The starting design is a nanobody modelled against a DUF5678 domain-containing protein from Clostridium. Its first two binding loops rest on a target helix, while the long third loop, CDR3, reaches across the neighbouring strands. All complexes here are computed models, and the binding outcomes are predictions drawn from them, not measurements.

Target: MLWNEVRKTYPNKWIVFDSLKQHEEDNKLIIEDVAIIEVFDDINDAFKCYRMLHRKDKTRELSFGNTKEELLVYENERIGLIR

Starting design: QVQLQESGGGLVQAGGSLRLSCAASGNLSLIIAMGWYRQAPGKERELVASITDEGSTNYADSVKGRFTISRDNAKNTVYLQMNSLKPEDTAVYYCAAEKISGGGFSWRRRNTTLYWGQGTQVTVSS

Folding the sequences together gives this model.
């Protein structure tokens, strides 16, 4: 499901998803197409859901993001858990 | 908004021990990790130790076996036990917390904000 279609279907929601299509631009990851897993009102619930799924399978391209974002972009500069 | 308050720094002789504490307050939801950095005069800030919200730890090679990071979730406090201190450990030690910011998050690619304490001086004399 294209990100723009997700935004129209679930306005102002936190979406937990697998990334189906994405690209890199200037050391950033841009999400294009997703398989929706769950939809939440509260970021804390989305994070709990994400964390449970990530612990079960660390090889999945799992993510979560808010449909307020016209373009869902992730930074690619972090090494380790702090910075 | 996250506030971090370090304590426990000071002057100690080589071979001695110190325990640093970092108390976190404010909006503590979505903190994925906390840890300690240090910066010696004329050097770049370096990661010393970190602990995730799930309890996984990481250490710089220079402190492995001597330093231990731990967390007391009831007190929202992270500790750094520093044993067998060397003059080379002399630095300002900064507590840091990594919190999910808006937009999106994945483990390998993050939109997070780093929060820093004011730092505490550790001086190890020979």
């Amino acid at each position: 499901m294209l990100w723009n279609e997700v935004r129209k279907t679930y306005p102002n929601k936190w979406i937990v998803f697998d990334s189906l299509k994405q690209h890199e631009e200037d050391n950033k990851l841009i999400i294009e197409d997703v398989a929706i897993i769950e939809v939440f009102d509260d970021i804390n619930d989305a994070f709990k859901c994400y964390r449970m799924l990530h612990r079960k399978d660390k090889t999945r391209e799992l993510s979560f993001g808010n449909t307020k974002e016209e373009l869902l972009v992730y930074e690619n500069e972090r090494i380790g858990l702090i910075r | 908004q996250v506030q971090l308050q370090e304590s426990g720094g000071g002057l100690v002789q080589a071979g001695g021990s110190l325990r640093l504490s970092c108390a976190a307050s404010g909006n503590l939801s979505l903190i994925i990790a906390m840890g300690w950095y240090r910066q010696a005069p004329g050097k770049e800030r370096e990661l010393v130790a970190s602990i995730t919200d799930e309890g996984s730890t990481n250490y710089a090679d220079s402190v492995k076996g001597r330093f231990t990071i731990s967390r007391d979730n009831a007190k929202n406090t992270v500790y750094l036990q520093m044993n067998s201190l060397k003059p080379e450990d002399t630095a300002v030690y900064y507590c840091a917390a990594e919190k999910i910011s808006g937009g999106g998050f994945s483990w390998r690619r993050r939109n997070t904000t780093l929060y820093w304490g004011q730092g505490t001086q550790v001086t190890v004399s020979s």

Residues are numbered sequentially along each chain, without an antibody numbering scheme. Each step makes swaps in the binder's working design, initially the sequence above.

## Step 1: Glu98

The swap p.Glu98Tyr replaces a side chain that lies against target Leu81 and hydrogen-bonds to the Ile82 backbone. There is reason to expect much weaker binding. No reliable pose emerges; perhaps the ring is too bulky to preserve that backbone bond. Glu98 stays.

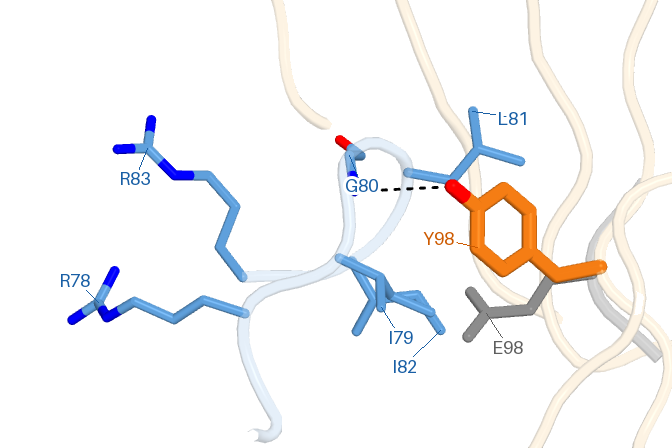
The swap p.Glu98Tyr beside target Leu81 and Ile82, with the old side chain gray, the new one orange and target residues blue. Here and below, any dashes link polar atoms that lie close in one sampled model; only those that persist from model to model count as bonds in the text.

## Step 2: Leu30, Asp53 and Ile100

In p.Leu30Met+p.Asp53Ser+p.Ile100Lys, the outgoing leucine touches target Ile43, Asn44 and Phe47, the aspartate pairs with Arg51, and the isoleucine meets Phe47 and Phe64. The short version: likely far worse binding. The model finds no dependable placement. Removing a salt bridge and putting charge among aromatic rings could both hurt, and the set is dropped.

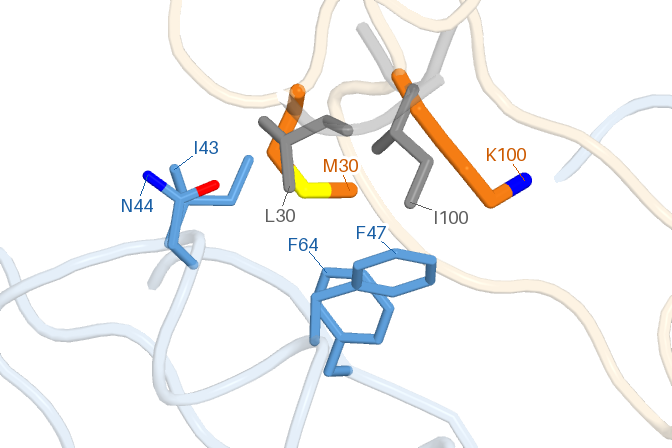
The swaps p.Leu30Met+p.Ile100Lys with target Ile43, Asn44, Phe47 and Phe64.

## Step 3: Thr52, Gly102 and Arg109

Before p.Thr52Arg+p.Gly102Ser+p.Arg109Lys, Thr52 has no steady partner, Gly102 grazes target Trp14, and Arg109 forms a salt bridge with target Glu24 and a hydrogen bond with Asn76. The sequence containing these swaps is predicted to bind about as tightly. Arg52 reaches target Ile82, while Lys109 stays against Glu24 but loses both polar links. Gains and losses may cancel, and the working design is unchanged.

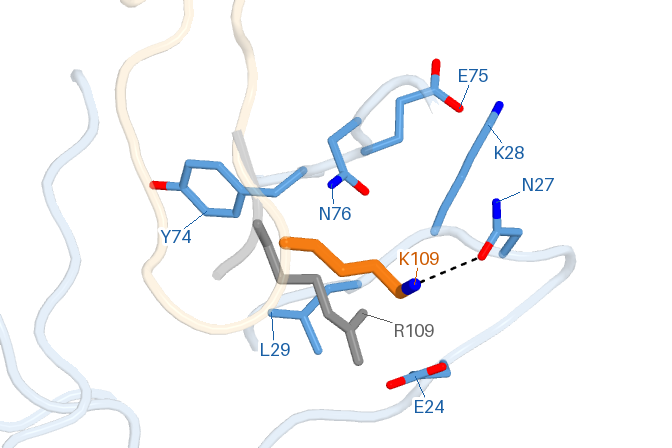
The swap p.Arg109Lys among target Glu24, Leu29, Tyr74 and Asn76.

## Step 4: Ser106

The swap p.Ser106Gly removes a small side chain resting on target Tyr74. Introducing it increases the computed affinity. The glycine's backbone hydrogen-bonds to target Tyr50, Leu62 and Ser63, probably because the loop can bend more freely and approach more closely. Gly106 joins the working design.

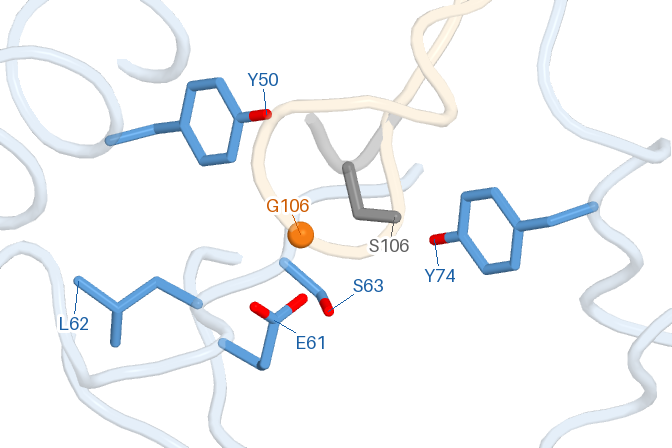
The swap p.Ser106Gly with target Tyr50, Leu62, Ser63 and Tyr74.

## Step 5: Ile100

With p.Ile100Leu, an isomer replaces the residue now touching target Ile43 and Phe47. Following the swap, the modelled complex shows impaired binding. Leucine keeps Phe47 but loses Ile43, suggesting that shape matters here as well as hydrophobicity. Ile100 is retained.

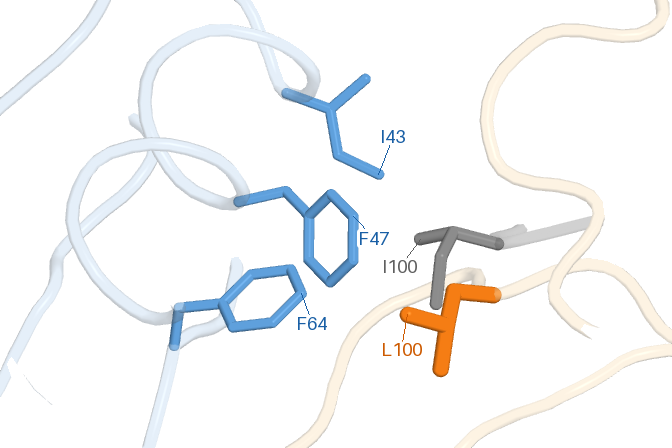
The swap p.Ile100Leu with target Ile43, Phe47 and Phe64.

## Step 6: Leu30, Ser101 and Gly103

The set p.Leu30Ala+p.Ser101Thr+p.Gly103Gln shortens the leucine on target Ile43 and Asn44 and enlarges two residues that only skim the target, near Ile43 and Phe64 respectively. Much weaker binding is to be expected. Gln103 settles against target Tyr50 and Phe64, but binder Gly104 loses its backbone bond to Phe64, and contacts with target Arg83 disappear. The loop may be displaced, though no single swap can be blamed. None is kept.

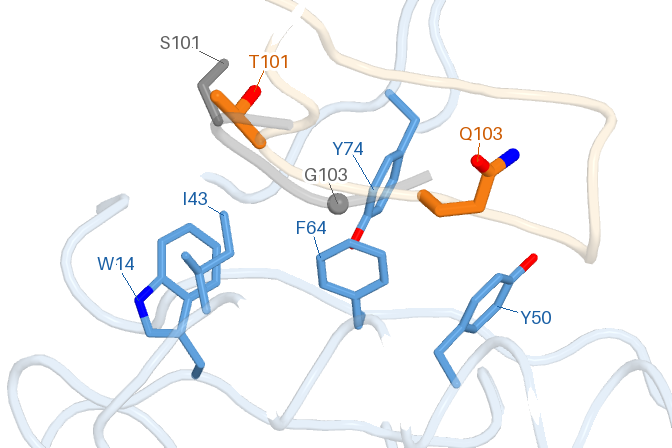
The swaps p.Gly103Gln+p.Ser101Thr near target Ile43, Tyr50 and Phe64, with the old binder laid onto the new pose.

## Step 7: Leu30

The swap p.Leu30Trp puts a large ring where leucine meets target Ile43 and Asn44. In short, binding is likely worse. Tryptophan touches only Asn44, so the extra bulk apparently fits the helix less well. Leu30 remains.

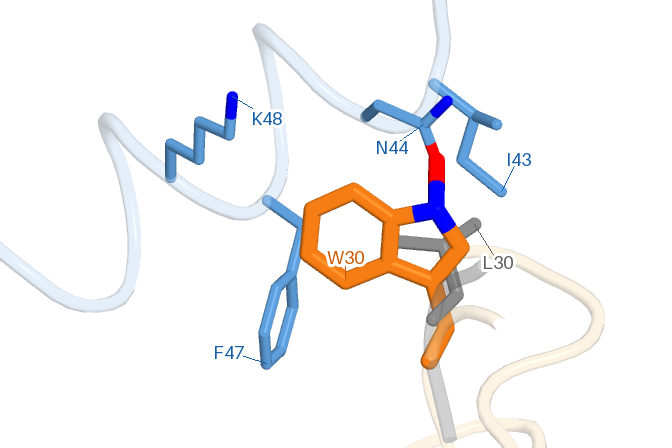
The swap p.Leu30Trp with target Ile43, Asn44 and Phe47.

## Step 8: Trp107, Arg110 and Thr113

Ahead of p.Trp107Thr+p.Arg110Tyr+p.Thr113Gln, Trp107 lies on target Tyr50, Arg51 and His54, Arg110 also touches Tyr50, and Thr113 has no lasting contact. The resulting sequence is predicted to bind more tightly. The pose shifts: Thr107 hydrogen-bonds to target Ser63 and nestles against Phe17, Leu29 and Tyr74. Tyr110 pairs its backbone with target Glu75 and Asn76 and covers Glu77 through Ile79, while Gln113 stays free. The reseated loop plausibly explains the gain, and all three swaps are carried forward.

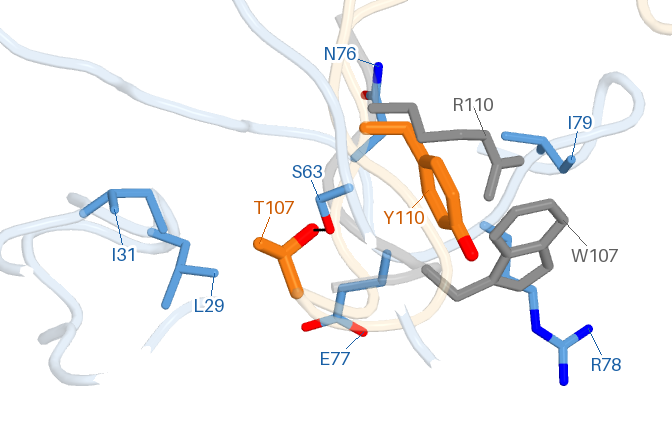
The swaps p.Trp107Thr+p.Arg110Tyr with target Leu29, Ser63 and Asn76 through Ile79, the old binder laid onto the new pose.

## Step 9: Tyr110

The swap p.Tyr110Arg returns arginine to the position covering target Glu77 through Ile79. Introducing it lowers the predicted affinity. Arg110 only brushes target Glu75 and Ile82, and the backbone pairing is gone. In this version of the loop, tyrosine seems to help hold that arrangement, so it stays.

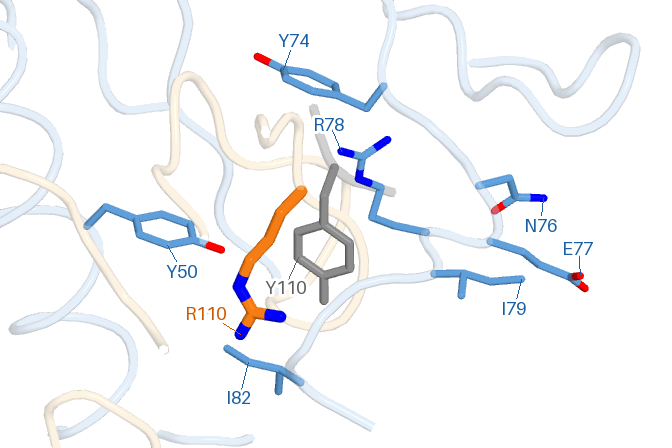
The swap p.Tyr110Arg near target Glu77, Arg78, Ile79 and Ile82.

## Step 10: Ile32, Ile100 and Gly102

In p.Ile32Phe+p.Ile100Met+p.Gly102Asp, Ile32 starts against target Phe47 and Ile79, Ile100 against Phe47 and Phe64, and Gly102 at the fringe of Phe64 and Tyr74. Following these swaps, modelled binding is severely impaired. Phe32 and Met100 both keep target Phe47, and Asp102 grazes Trp14, but the pose moves and binder Leu30 loses Phe47. Crowding around that ring is one possible cause. The set is discarded.

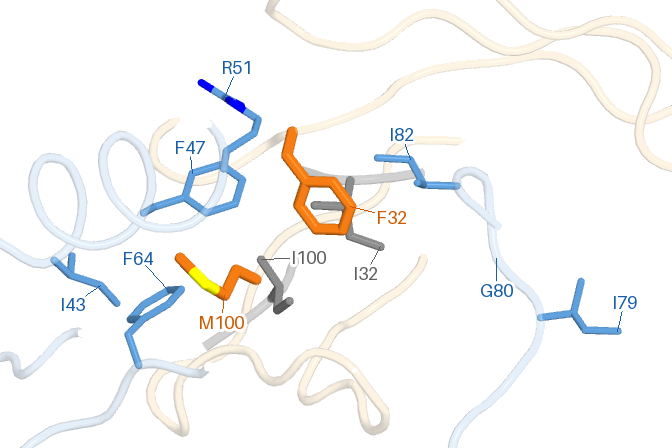
The swaps p.Ile100Met+p.Ile32Phe around target Phe47, Phe64, Ile79 and Ile82.

## Step 11: Asp53, Ser101 and Gly104

The set p.Asp53Tyr+p.Ser101Gly+p.Gly104Ser replaces the salt-bridge partner of target Arg51 and two residues lightly touching the target near Phe64 and Ser63. There are grounds to expect far weaker binding. Tyr53 leans on target Arg51 without balancing its charge, and Ser104 gains a hydrogen bond to target Ser63. The lost ion pair may outweigh that gain, and the working design stands.

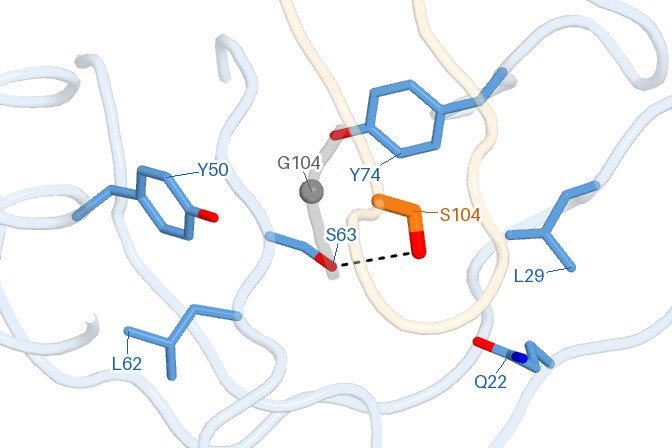
The swap p.Gly104Ser with target Tyr50, Leu62, Ser63 and Tyr74.

## Step 12: Asp53, Ile100 and Tyr110

With p.Asp53Trp+p.Ile100Asp+p.Tyr110Lys, the residues replaced are the partners of target Arg51, of Phe47 and Phe64, and of Glu75 through Ile79. The short answer is likely much worse binding. In a shifted pose, Trp53 spreads over target Tyr50, Arg51 and His54, Lys110 pairs with Glu69, and Asp100 hardly contacts anything. A carboxylate is presumably ill suited to that hydrophobic patch, though its share of the loss is unknown. Nothing is adopted.

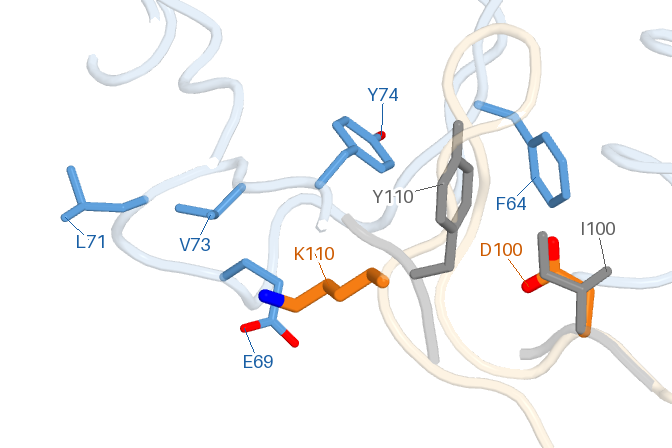
The swaps p.Tyr110Lys+p.Ile100Asp with target Phe64, Glu69 and Tyr74, the old binder laid onto the new pose.

## Step 13: Ser50, Gly106 and Thr112

Before p.Ser50Thr+p.Gly106His+p.Thr112Glu, all three residues make hydrogen bonds to the target: Ser50 to Gly80, Gly106 to Glu61 and Leu62, and Thr112 to Asn76 and Arg83. The variant is predicted to bind much more loosely. Those bonds vanish, although Glu112 gains a salt bridge with target Arg78. His106 merely rests on target Glu61, consistent with a preference for glycine there. The swaps are set aside.

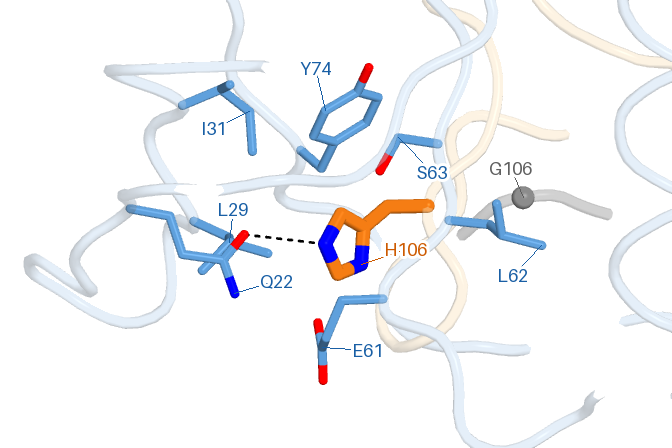
The swap p.Gly106His with target Glu61, Leu62 and Ser63, the old binder laid onto the new pose.

## Step 14: Arg108

The swap p.Arg108Gly removes a long side chain that scarcely reaches target Asn76 and Glu77. Introducing it leaves the computed affinity about the same. Glycine makes the same faint contacts, so the arginine probably contributes little. The working design keeps Arg108.

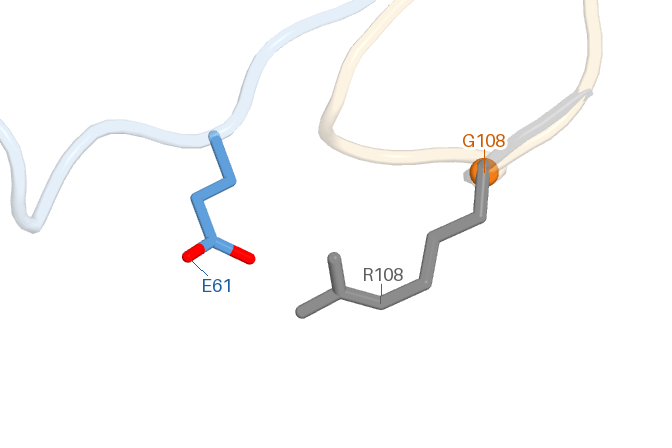
The swap p.Arg108Gly with target Glu61.

## Step 15: Glu54, Gly102 and Gly103

In p.Glu54Val+p.Gly102Lys+p.Gly103Pro, Glu54 begins paired with target Arg51 and Arg55, Gly102 skims Phe64 and Tyr74, and Gly103 bonds backbone to backbone with Phe64. After these swaps, predicted binding is greatly impaired. No trustworthy pose remains. Valine cannot form salt bridges, and proline restricts the backbone and lacks an amide hydrogen, so either could contribute. The set is rejected.

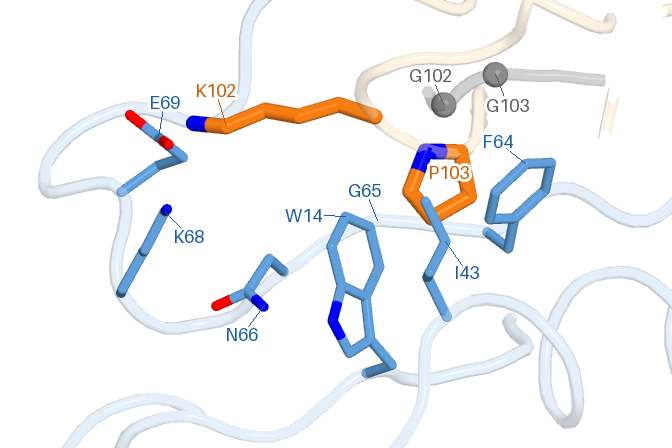
The swaps p.Gly103Pro+p.Gly102Lys near target Trp14, Phe64 and Gly65, with the variant laid onto the earlier design's pose.

## Step 16: Thr107, Arg108 and Tyr110

The set p.Thr107Trp+p.Arg108Gly+p.Tyr110Arg changes the threonine bonded to target Ser63, the arginine near Glu77 and the tyrosine along Glu75 through Ile79. There is reason to expect stronger binding. Trp107 now sits among target Phe47, Tyr50, Phe64 and Ile82. Gly108 pairs its backbone with target Glu77, and Arg110 hydrogen-bonds to the backbones of Glu75 and Ile82. Since the glycine alone was neutral and the arginine alone unfavourable, the swaps appear to depend on one another; perhaps glycine lets the ring reach its hydrophobic site. All three are kept.

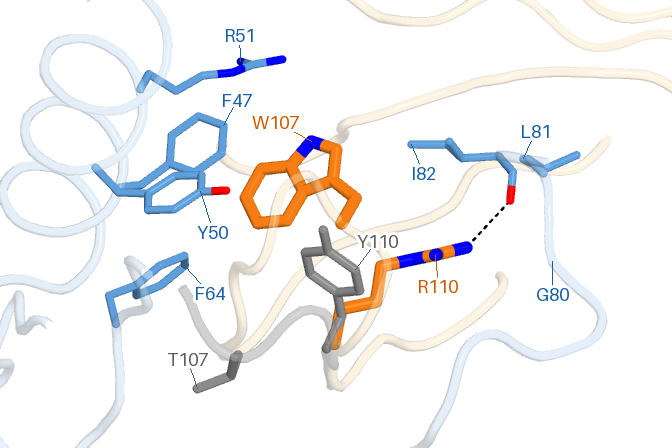
The swaps p.Thr107Trp+p.Tyr110Arg with target Phe47, Tyr50, Phe64 and Ile82, the old binder laid onto the new pose.

## The resulting design

Step 16 gives the best design overall, with a confidently modelled interface and far better predicted binding than the start. Its net change is just p.Ser106Gly+p.Arg108Gly+p.Thr113Gln.

Final design: QVQLQESGGGLVQAGGSLRLSCAASGNLSLIIAMGWYRQAPGKERELVASITDEGSTNYADSVKGRFTISRDNAKNTVYLQMNSLKPEDTAVYYCAAEKISGGGFGWGRRNTQLYWGQGTQVTVSS

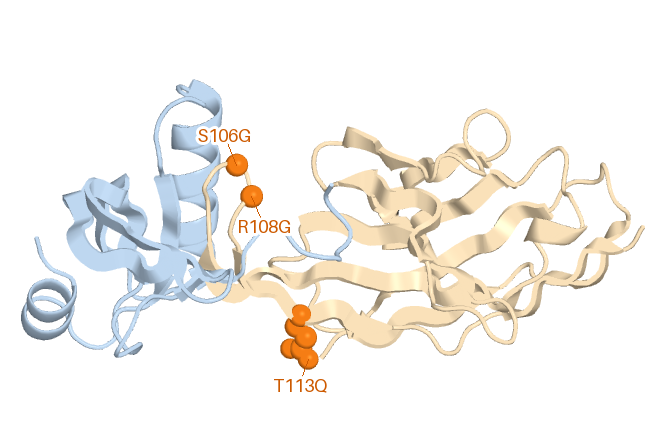
The whole final complex, with the target pale blue, the binder pale orange and side chains that differ from the start as orange spheres.

## What the target wants

The predictions favour closely fitted hydrophobic side chains around target Ile43, Phe47 and Phe64: binder Leu30, Ile32 and Ile100, joined by Trp107. Target Leu81 and Ile82 offer a second patch, where binder Glu98 supplies a backbone hydrogen bond. Binder Asp53 and Glu54 complement target Arg51 and Arg55, and Arg109 meets target Glu24, although these charges were only changed in combinations.

Along the target's strands, the models favour a CDR3 that presents its backbone, with glycine at binder positions 103 and 106, and at 108 when Trp107 and Arg110 accompany it. They argue against aromatic bulk at 30 or 98, charge or altered branching at 100, and loss of the acidic pair. Positions 107, 108 and 110 are best judged together.